# Computed substitutions in a minibinder against a DUF3052 domain-containing protein

The target is a DUF3052 domain-containing protein from Actinomycetes.

Target sequence: MSLAAKMYIPGDIQVPCVNLPTDIDLQDIHPWAASVETARQMVQDGKSPALFYFVENSAQLARNAEELLSLWESKVNFWLFYPKAPHLGTDLSRDKTWQQLGKLGPKGTRQVGIDDRWSCLYYKNSGK

Starting binder sequence: GPVVVKQDGDKTVIIKVKFDPDEPEQIYTVTVEVGKYILTVTIKYKDGEVEPTFKDVNGKSTEDLVIDKSDLDDNGNLTITITDN

Structures and binding changes alike come from a computational model that scores predicted interfaces; nothing here is measured.

## T62S

The first candidate is built on the starting design, which serves as the working design until a candidate is predicted to beat it. The substitution is T62S, in a binder loop. T62 hydrogen-bonds to the target's R94 through both its side chain and its backbone.

The T62S variant's predicted affinity for the target increases, and by a large margin, so S62 is carried forward. The S62 side chain keeps its hydrogen bond to R94, while its backbone now bonds to the target's Q111. Nearby, binder F54 gains a backbone hydrogen bond to D95, and E63 comes against K84. E63 also trades a backbone bond to Q111 for one to S119. Serine keeps threonine's hydroxyl but drops a methyl group, and the smaller side chain possibly lets the loop settle more favorably.

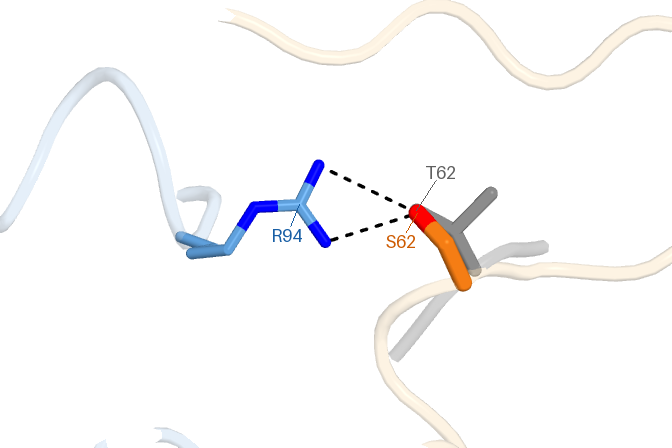
Close-up of T62S beside the target's R94, with the old side chain in gray, the new one in orange and target residues in blue. Only one of the repeated predictions is pictured each time, with dashes for its possible hydrogen bonds; the text follows the consensus of the predictions, so the two can differ.

## S61D

The next candidate carries S61D, one position earlier in the same loop. S61 has no lasting contact with the target.

The S61D variant probably binds the target worse than the working design, according to the model, and it is set aside. D61 does form a salt bridge with the target's K84, as opposite charges should. However, K84 is already paired with binder D64, so the added acid may bring little. Meanwhile F54 no longer rests on W98, and S62 loses its backbone bond to Q111. The backbone of E63 gives up S119 and bonds to Q111 and G113 instead.

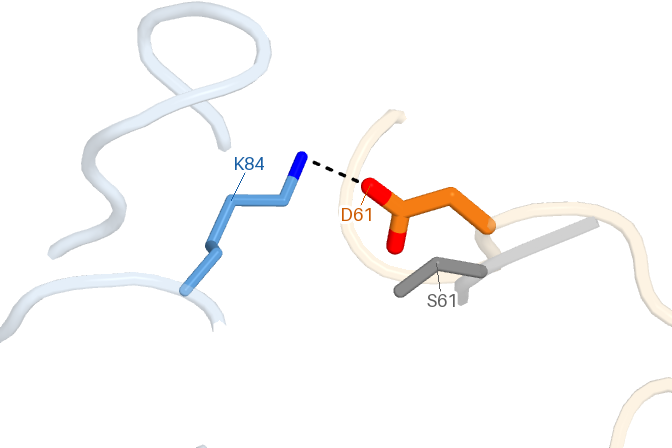
Close-up of S61D beside the target's K84.

## P52T

This candidate carries P52T, in a strand of the binder. P52 sits at the edge of the interface, with only marginal contact to the target's D95.

Seemingly, the P52T variant's affinity for the target is much lower than that of the working design, as far as the model can predict, and P52 stays. T52 is still peripheral, lying near D95, W98 and Q99 without engaging any of them firmly. Elsewhere, binder E51 loses its hydrogen bond to Q99, and the backbone bonds from S62 to Q111 and from E63 to S119 disappear. Other contacts appear, including a backbone bond from F54 to R94 and contact between I67 and W98. This mixed exchange does not explain so large a predicted drop.

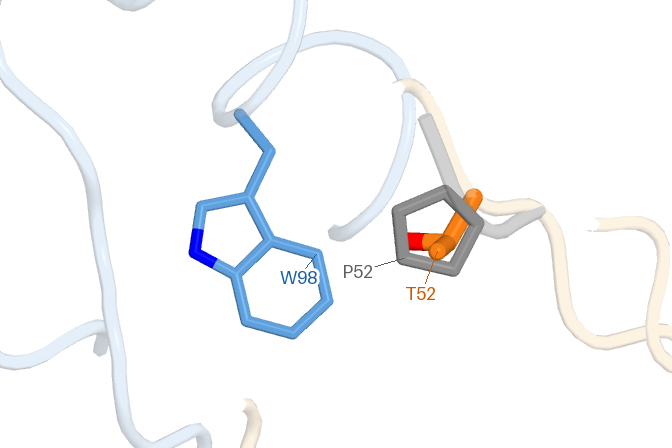
Close-up of P52T beside the target's W98.

## G9D, S61D and K69V

Three substitutions come together here: G9D, S61D and K69V. Neither G9 nor S61 has a lasting target contact. K69, in a strand, lies against W98 and T109. Its side chain hydrogen-bonds to the backbone of G108, and its own backbone pairs with that of T109.

As a result of G9D, S61D and K69V, predicted affinity toward the target is lost, and the working design is unchanged. D9 touches nothing on the target, while D61 again pairs with K84. V69 keeps W98 and the backbone pairing with T109 but gives up the bond to G108, since valine has no polar group in its side chain. E63 also loses its side-chain hydrogen bond to Y82. The three changes cannot be separated here, although S61D alone was also predicted to be worse.

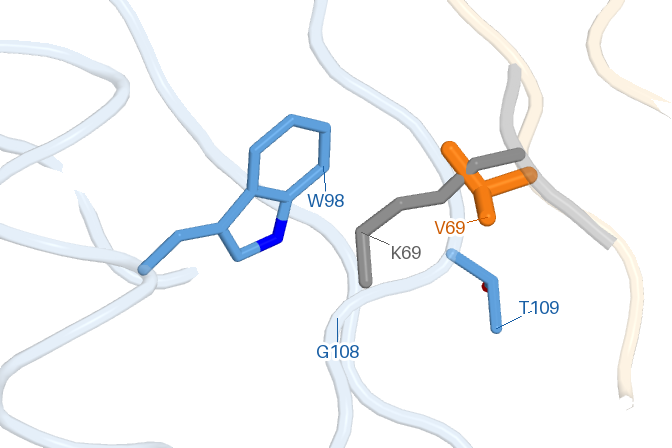
Close-up of K69V beside the target's W98, G108 and T109.

## S62D

This candidate carries S62D. In the working design, the S62 side chain hydrogen-bonds to R94 and its backbone bonds to Q111.

Predicted binding verdict for S62D in the binder: much worsened. S62 remains in the working design. D62 forms a salt bridge with R94, which looks attractive on paper. Yet E63 no longer lies against R94, and the bonds from E51 to Q99 and from the E63 backbone to S119 are gone. One plausible reason is that the extra charge costs more to strip of water than its new pairing returns.

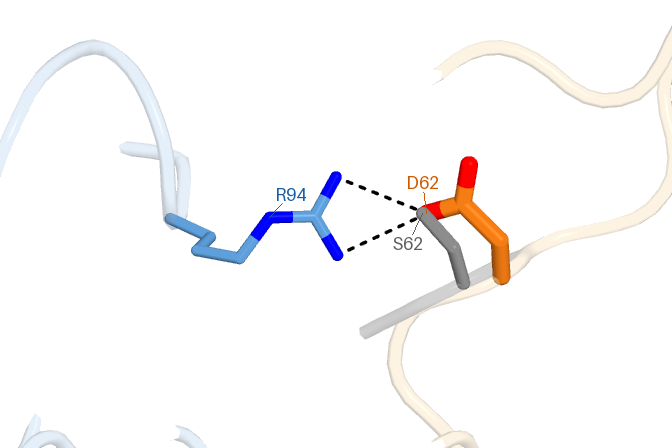
Close-up of S62D beside the target's R94.

## E49G, P52E and L65R

This candidate combines E49G, P52E and L65R. E49, in a strand, forms a salt bridge with the target's K107. P52 is marginally near D95. L65, in the loop, contributes through its backbone, which bonds to Q111 and pairs with G113.

It is binding to the target that is assessed for this triple variant, and the variant is predicted to bind far less strongly than the working design, which stands. The model finds no arrangement reliable enough for its new contacts to be described. Glycine has no side chain with which to pair with K107, which may contribute, but the share of each substitution is unknown.

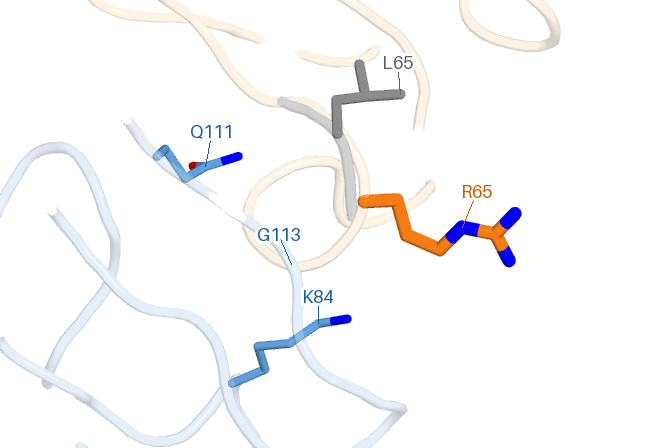
Close-up of L65R, with the variant laid onto the earlier design's pose, near the target's K84, Q111 and G113.

## P52K, I67L and K69R

P52K, I67L and K69R are made together. P52 is peripheral, near D95. I67, in a strand, rests on R94 and Q111 and pairs with Q111 through its backbone. K69 lies against W98 and T109, bonds to the backbone of G108 through its side chain, and pairs with T109 through its backbone.

The triple variant's affinity for the target is predicted to have decreased greatly, so none of the three is kept. The predicted placement is too uncertain to read contacts from. Two of the changes are conservative, since I67L keeps a nonpolar side chain and K69R keeps a positive charge. The available contacts do not show which change matters.

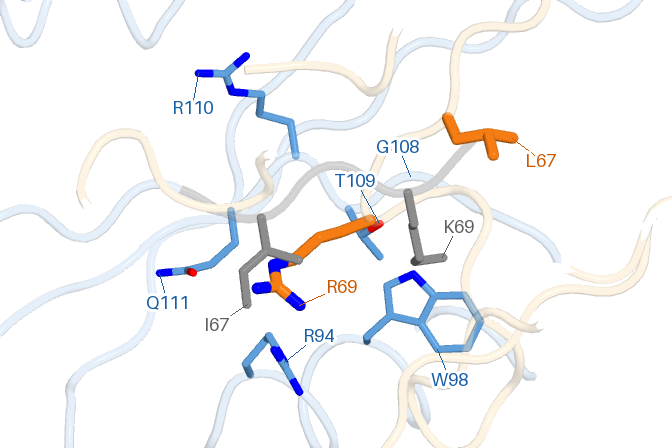
Close-up of K69R and I67L near the target's R94, W98, G108, T109, R110 and Q111.

## D64E

This candidate carries D64E, in the binder loop. D64 forms a salt bridge with the target's K84.

The D64E variant probably binds the target much worse, by the model's estimate, and D64 is retained. E64 has the same negative charge but no lasting contact with the target, so the bridge to K84 is gone. E63 also loses its hydrogen bond to Y82, and S62 its backbone bond to Q111. Glutamate is one carbon longer than aspartate, and that added length may be enough to disturb this tightly engaged loop.

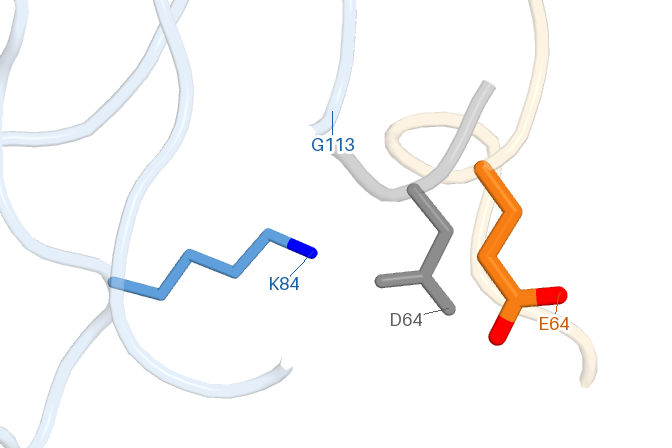
Close-up of D64E near the target's K84 and G113.

## E63K

This candidate carries E63K. E63 is a busy loop residue: its side chain hydrogen-bonds to Y82 and lies against Y82, K84 and R94, while its backbone bonds to S119.

Seemingly, the E63K variant's affinity for the target is far lower than that of the working design, again as a prediction, and E63 stays. No dependable pose emerges for the variant, so its contacts cannot be stated. A likely reason is charge: lysine replaces a negative group with a positive one beside K84 and R94, which are themselves positive.

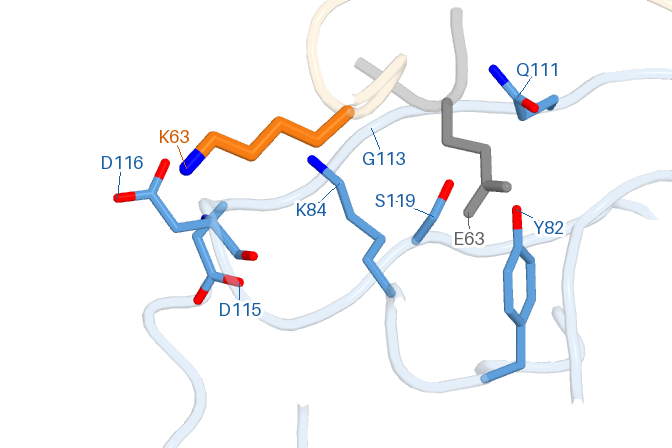
Close-up of E63K, with the variant laid onto the earlier design's pose, near the target's Y82, K84, Q111, G113, D115, D116 and S119.

## S62N, D64Q and L65F

Three neighboring loop residues change together: S62N, D64Q and L65F. S62 bonds to R94 through its side chain and to Q111 through its backbone. D64 forms the salt bridge with K84, and the backbone of L65 bonds to Q111 and pairs with G113.

As a result of these substitutions, predicted affinity toward the target is lost by a wide margin, and the loop is left as it was. The model is not confident about where the altered loop lies. Glutamine is uncharged and cannot replace aspartate's salt bridge with K84, which may be part of the loss, though the other two changes could contribute.

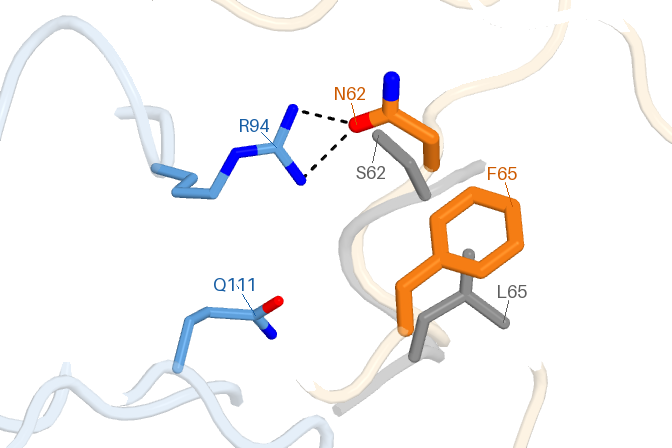
Close-up of L65F and S62N near the target's R94 and Q111.

## P52T, S61D and K69V

This candidate combines P52T, S61D and K69V on the working design. P52 is marginally near D95, and S61 has no lasting contact. K69 touches W98 and T109, bonds to the backbone of G108 through its side chain, and pairs with T109 through its backbone.

Predicted binding verdict for P52T, S61D and K69V in the binder: greatly improved. All three are carried forward together. T52 remains peripheral, D61 pairs with K84, and V69 keeps W98 and the backbone pairing with T109. E63 now also lies against Q111, and its backbone bonds to Q111 and pairs with G113. The cost includes the bond from E51 to Q99. P52T and S61D were each predicted to be worse alone, so the gain appears to depend on the combination. The contacts do not show why, and K69V has not been tested by itself.

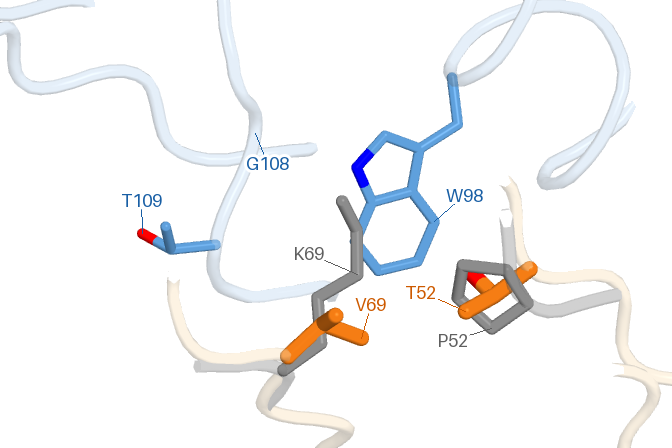
Close-up of K69V and P52T near the target's W98, G108 and T109.

## E63S, L65I and V69I

The new working design is now altered by E63S, L65I and V69I. E63 hydrogen-bonds to Y82 and S119 and lies against Y82, K84, R94 and Q111, while its backbone bonds to Q111 and pairs with G113. The L65 backbone bonds to Q111. V69 rests on W98 and pairs with T109.

It is binding to the target that is assessed for this variant, and it is predicted to bind far less strongly than the working design, which is kept. S63 retains only contact with K84 and a backbone bond to S119. I65 keeps its bond to Q111, and I69 keeps W98 and T109. The clearest damage is therefore at position 63, where serine is shorter and uncharged, although the substitutions were not separated.

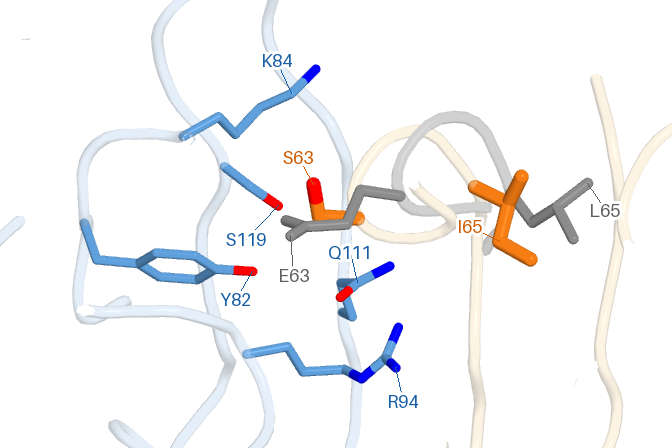
Close-up of E63S and L65I near the target's Y82, K84, R94, Q111 and S119.

## D56M, L65W and D68P

This candidate carries D56M, L65W and D68P. D56 is only marginally near R94. The L65 backbone bonds to Q111. D68, in a strand, lies against R110 and forms a salt bridge with it.

The triple variant's affinity for the target is predicted to have decreased greatly, and the working design is retained. Its pose is too uncertain for new contacts to be assigned. Proline carries no charge to pair with R110, a probable contributor, but the effects of the three changes remain entangled.

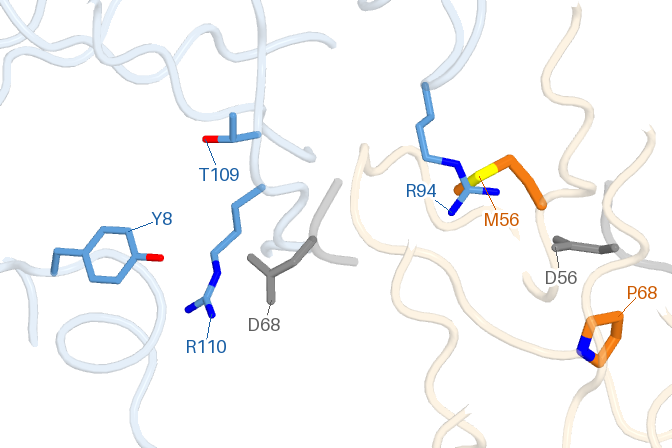
Close-up of D68P and D56M, with the variant laid onto the earlier design's pose, near the target's Y8, R94, T109 and R110.

## V66L

This candidate carries V66L, in a strand. V66 rests on the target's K6 and R110.

The V66L variant probably binds the target much worse, on the model's prediction, so V66 stays. L66 still meets R110 but no longer K6. E63 loses its contact with Q111, its backbone pairing with G113 and its hydrogen bond to S119. Leucine is larger than valine, and the extra bulk may shift the neighboring loop.

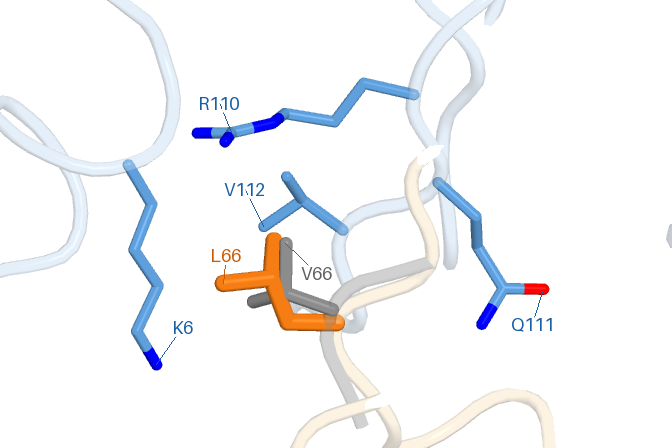
Close-up of V66L near the target's K6, R110, Q111 and V112.

## E51K, D61N and E63D

E51K, D61N and E63D are made together. E51 lies against Q99, and D61 forms a salt bridge with K84. E63 has the wide set of side-chain and backbone contacts described above.

Seemingly, the triple variant's affinity for the target is far lower than that of the working design, as predicted, and none of the changes is kept. K51 and N61 make only marginal contacts, with W98 and A85. D63 keeps Y82 and K84 but loses its contacts with R94 and Q111 side chains and its backbone bonds to Q111 and G113. F54 also leaves W98. Uncharged N61 cannot form the salt bridge with K84, one likely loss among several.

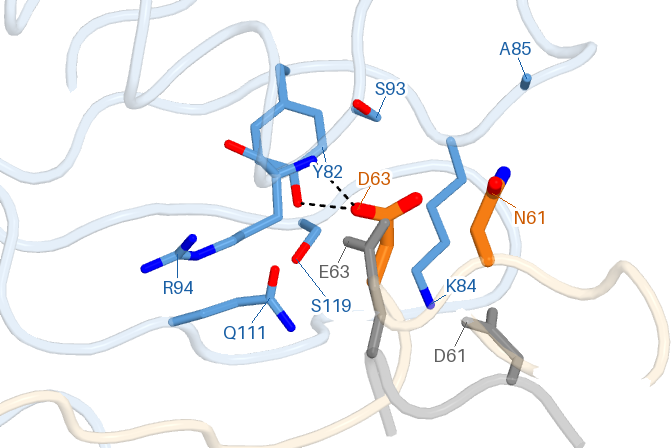
Close-up of E63D and D61N near the target's Y82, K84, A85, S93, R94, Q111 and S119.

## F54V

This candidate carries F54V, in a strand. The F54 side chain lies against R94 and W98, and its backbone bonds to R94 and D95.

As a result of F54V, predicted affinity toward the target is lost, heavily, and F54 is retained. V54 keeps only the backbone bond to D95. New salt bridges, from K55 to D95 and from D64 to K84, do not offset this in the prediction. Valine is smaller and lacks an aromatic ring, so it probably covers W98 and R94 poorly.

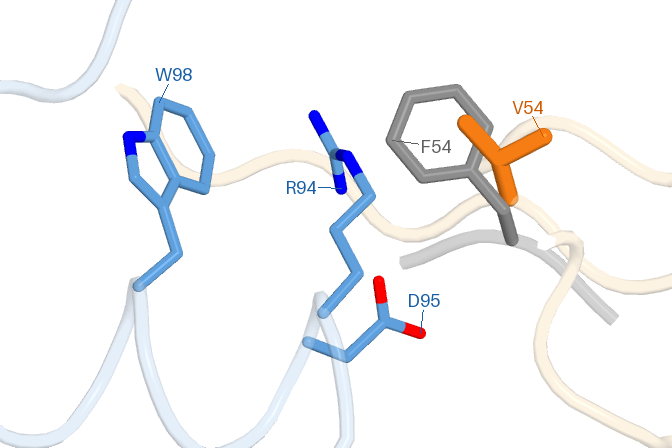
Close-up of F54V near the target's R94, D95 and W98.

## F54T, S62E and I67T

This candidate combines F54T, S62E and I67T. F54 covers R94 and W98 and makes backbone bonds to R94 and D95. S62 bonds to R94 through both side chain and backbone, and I67 pairs with Q111 through its backbone.

Predicted binding verdict for F54T, S62E and I67T in the binder: much worsened. The working design stands. The model cannot place this variant with confidence. Threonine is smaller and more polar than phenylalanine, so the loss of aromatic cover may matter, but no single substitution can be held responsible.

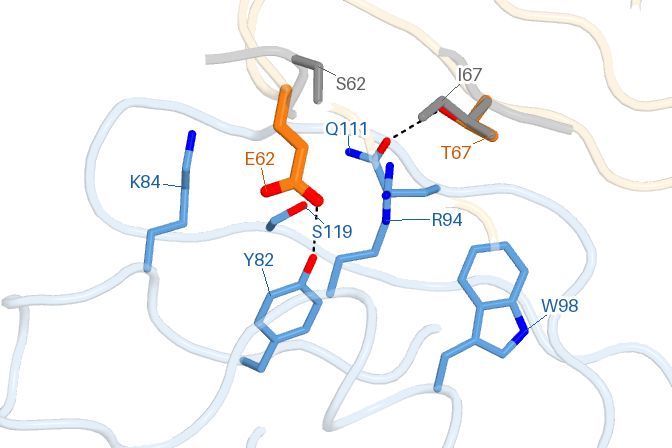
Close-up of I67T and S62E near the target's Y82, K84, R94, W98, Q111 and S119.

## L65Y

This candidate carries L65Y, in the loop. The L65 backbone bonds to Q111.

It is binding to the target that is assessed for the L65Y variant, and it is predicted to bind far less strongly than the working design, so L65 remains. Y65 keeps the backbone bond, but D61 loses its salt bridge with K84, S62 its side-chain bond to R94, and E63 its contact with Q111. The bulkier ring may disturb the loop around it.

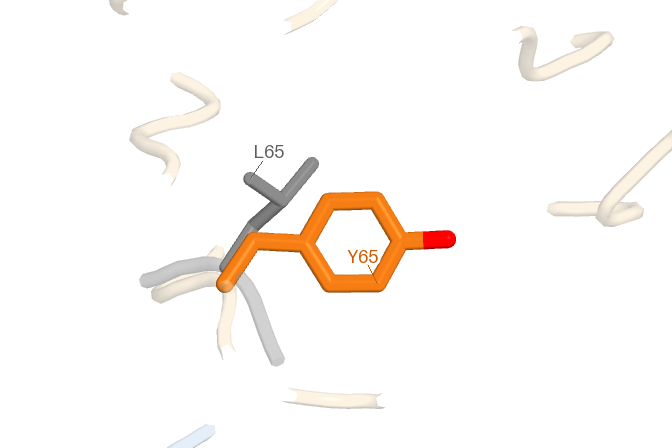
Close-up of L65Y, with no target residue close enough to be drawn.

## Overall best design

The overall best is the design carrying P52T, S61D, T62S and K69V, predicted to bind far better than the starting design.

Final binder sequence: GPVVVKQDGDKTVIIKVKFDPDEPEQIYTVTVEVGKYILTVTIKYKDGEVETTFKDVNGKDSEDLVIDVSDLDDNGNLTITITDN

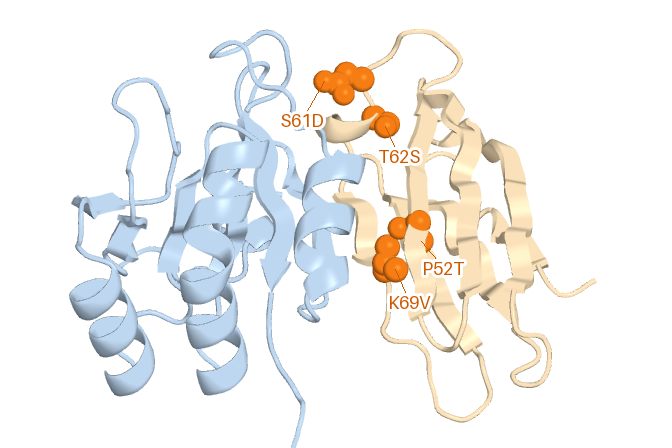
The whole final complex, with the target in pale blue, the binder in pale orange and the side chains that differ from the start as orange spheres.

## What this target wants from a binder

The predictions favor a binder whose loop at positions 61 to 65 is compact and acidic, facing the target's K84 and R94. Position 63 needs glutamate: lysine fails alone, and serine and aspartate fail in company. Position 62 favors serine, whose small hydroxyl side chain reaches R94; aspartate is worse despite its salt bridge. Position 64 favors aspartate over glutamate, and position 65 leucine over tyrosine. Aspartate at 61 helps only within the winning combination, not alone.

On the strands, phenylalanine at 54 covers W98 and R94, and valine at 66 suits K6 and R110 better than leucine. Valine at 69 can rest on W98, but its benefit, like that of threonine at 52, is seen only in combination. Glutamate at 49 and aspartate at 68 match the positive K107 and R110, though their replacements were never tested alone. Isoleucine at 67 is likewise untested by itself.

What to avoid, on these predictions, is positive charge at 63, extra bulk at 65 or 66, and a smaller side chain at 54. A new salt bridge is no guarantee of a gain if it unsettles neighboring contacts.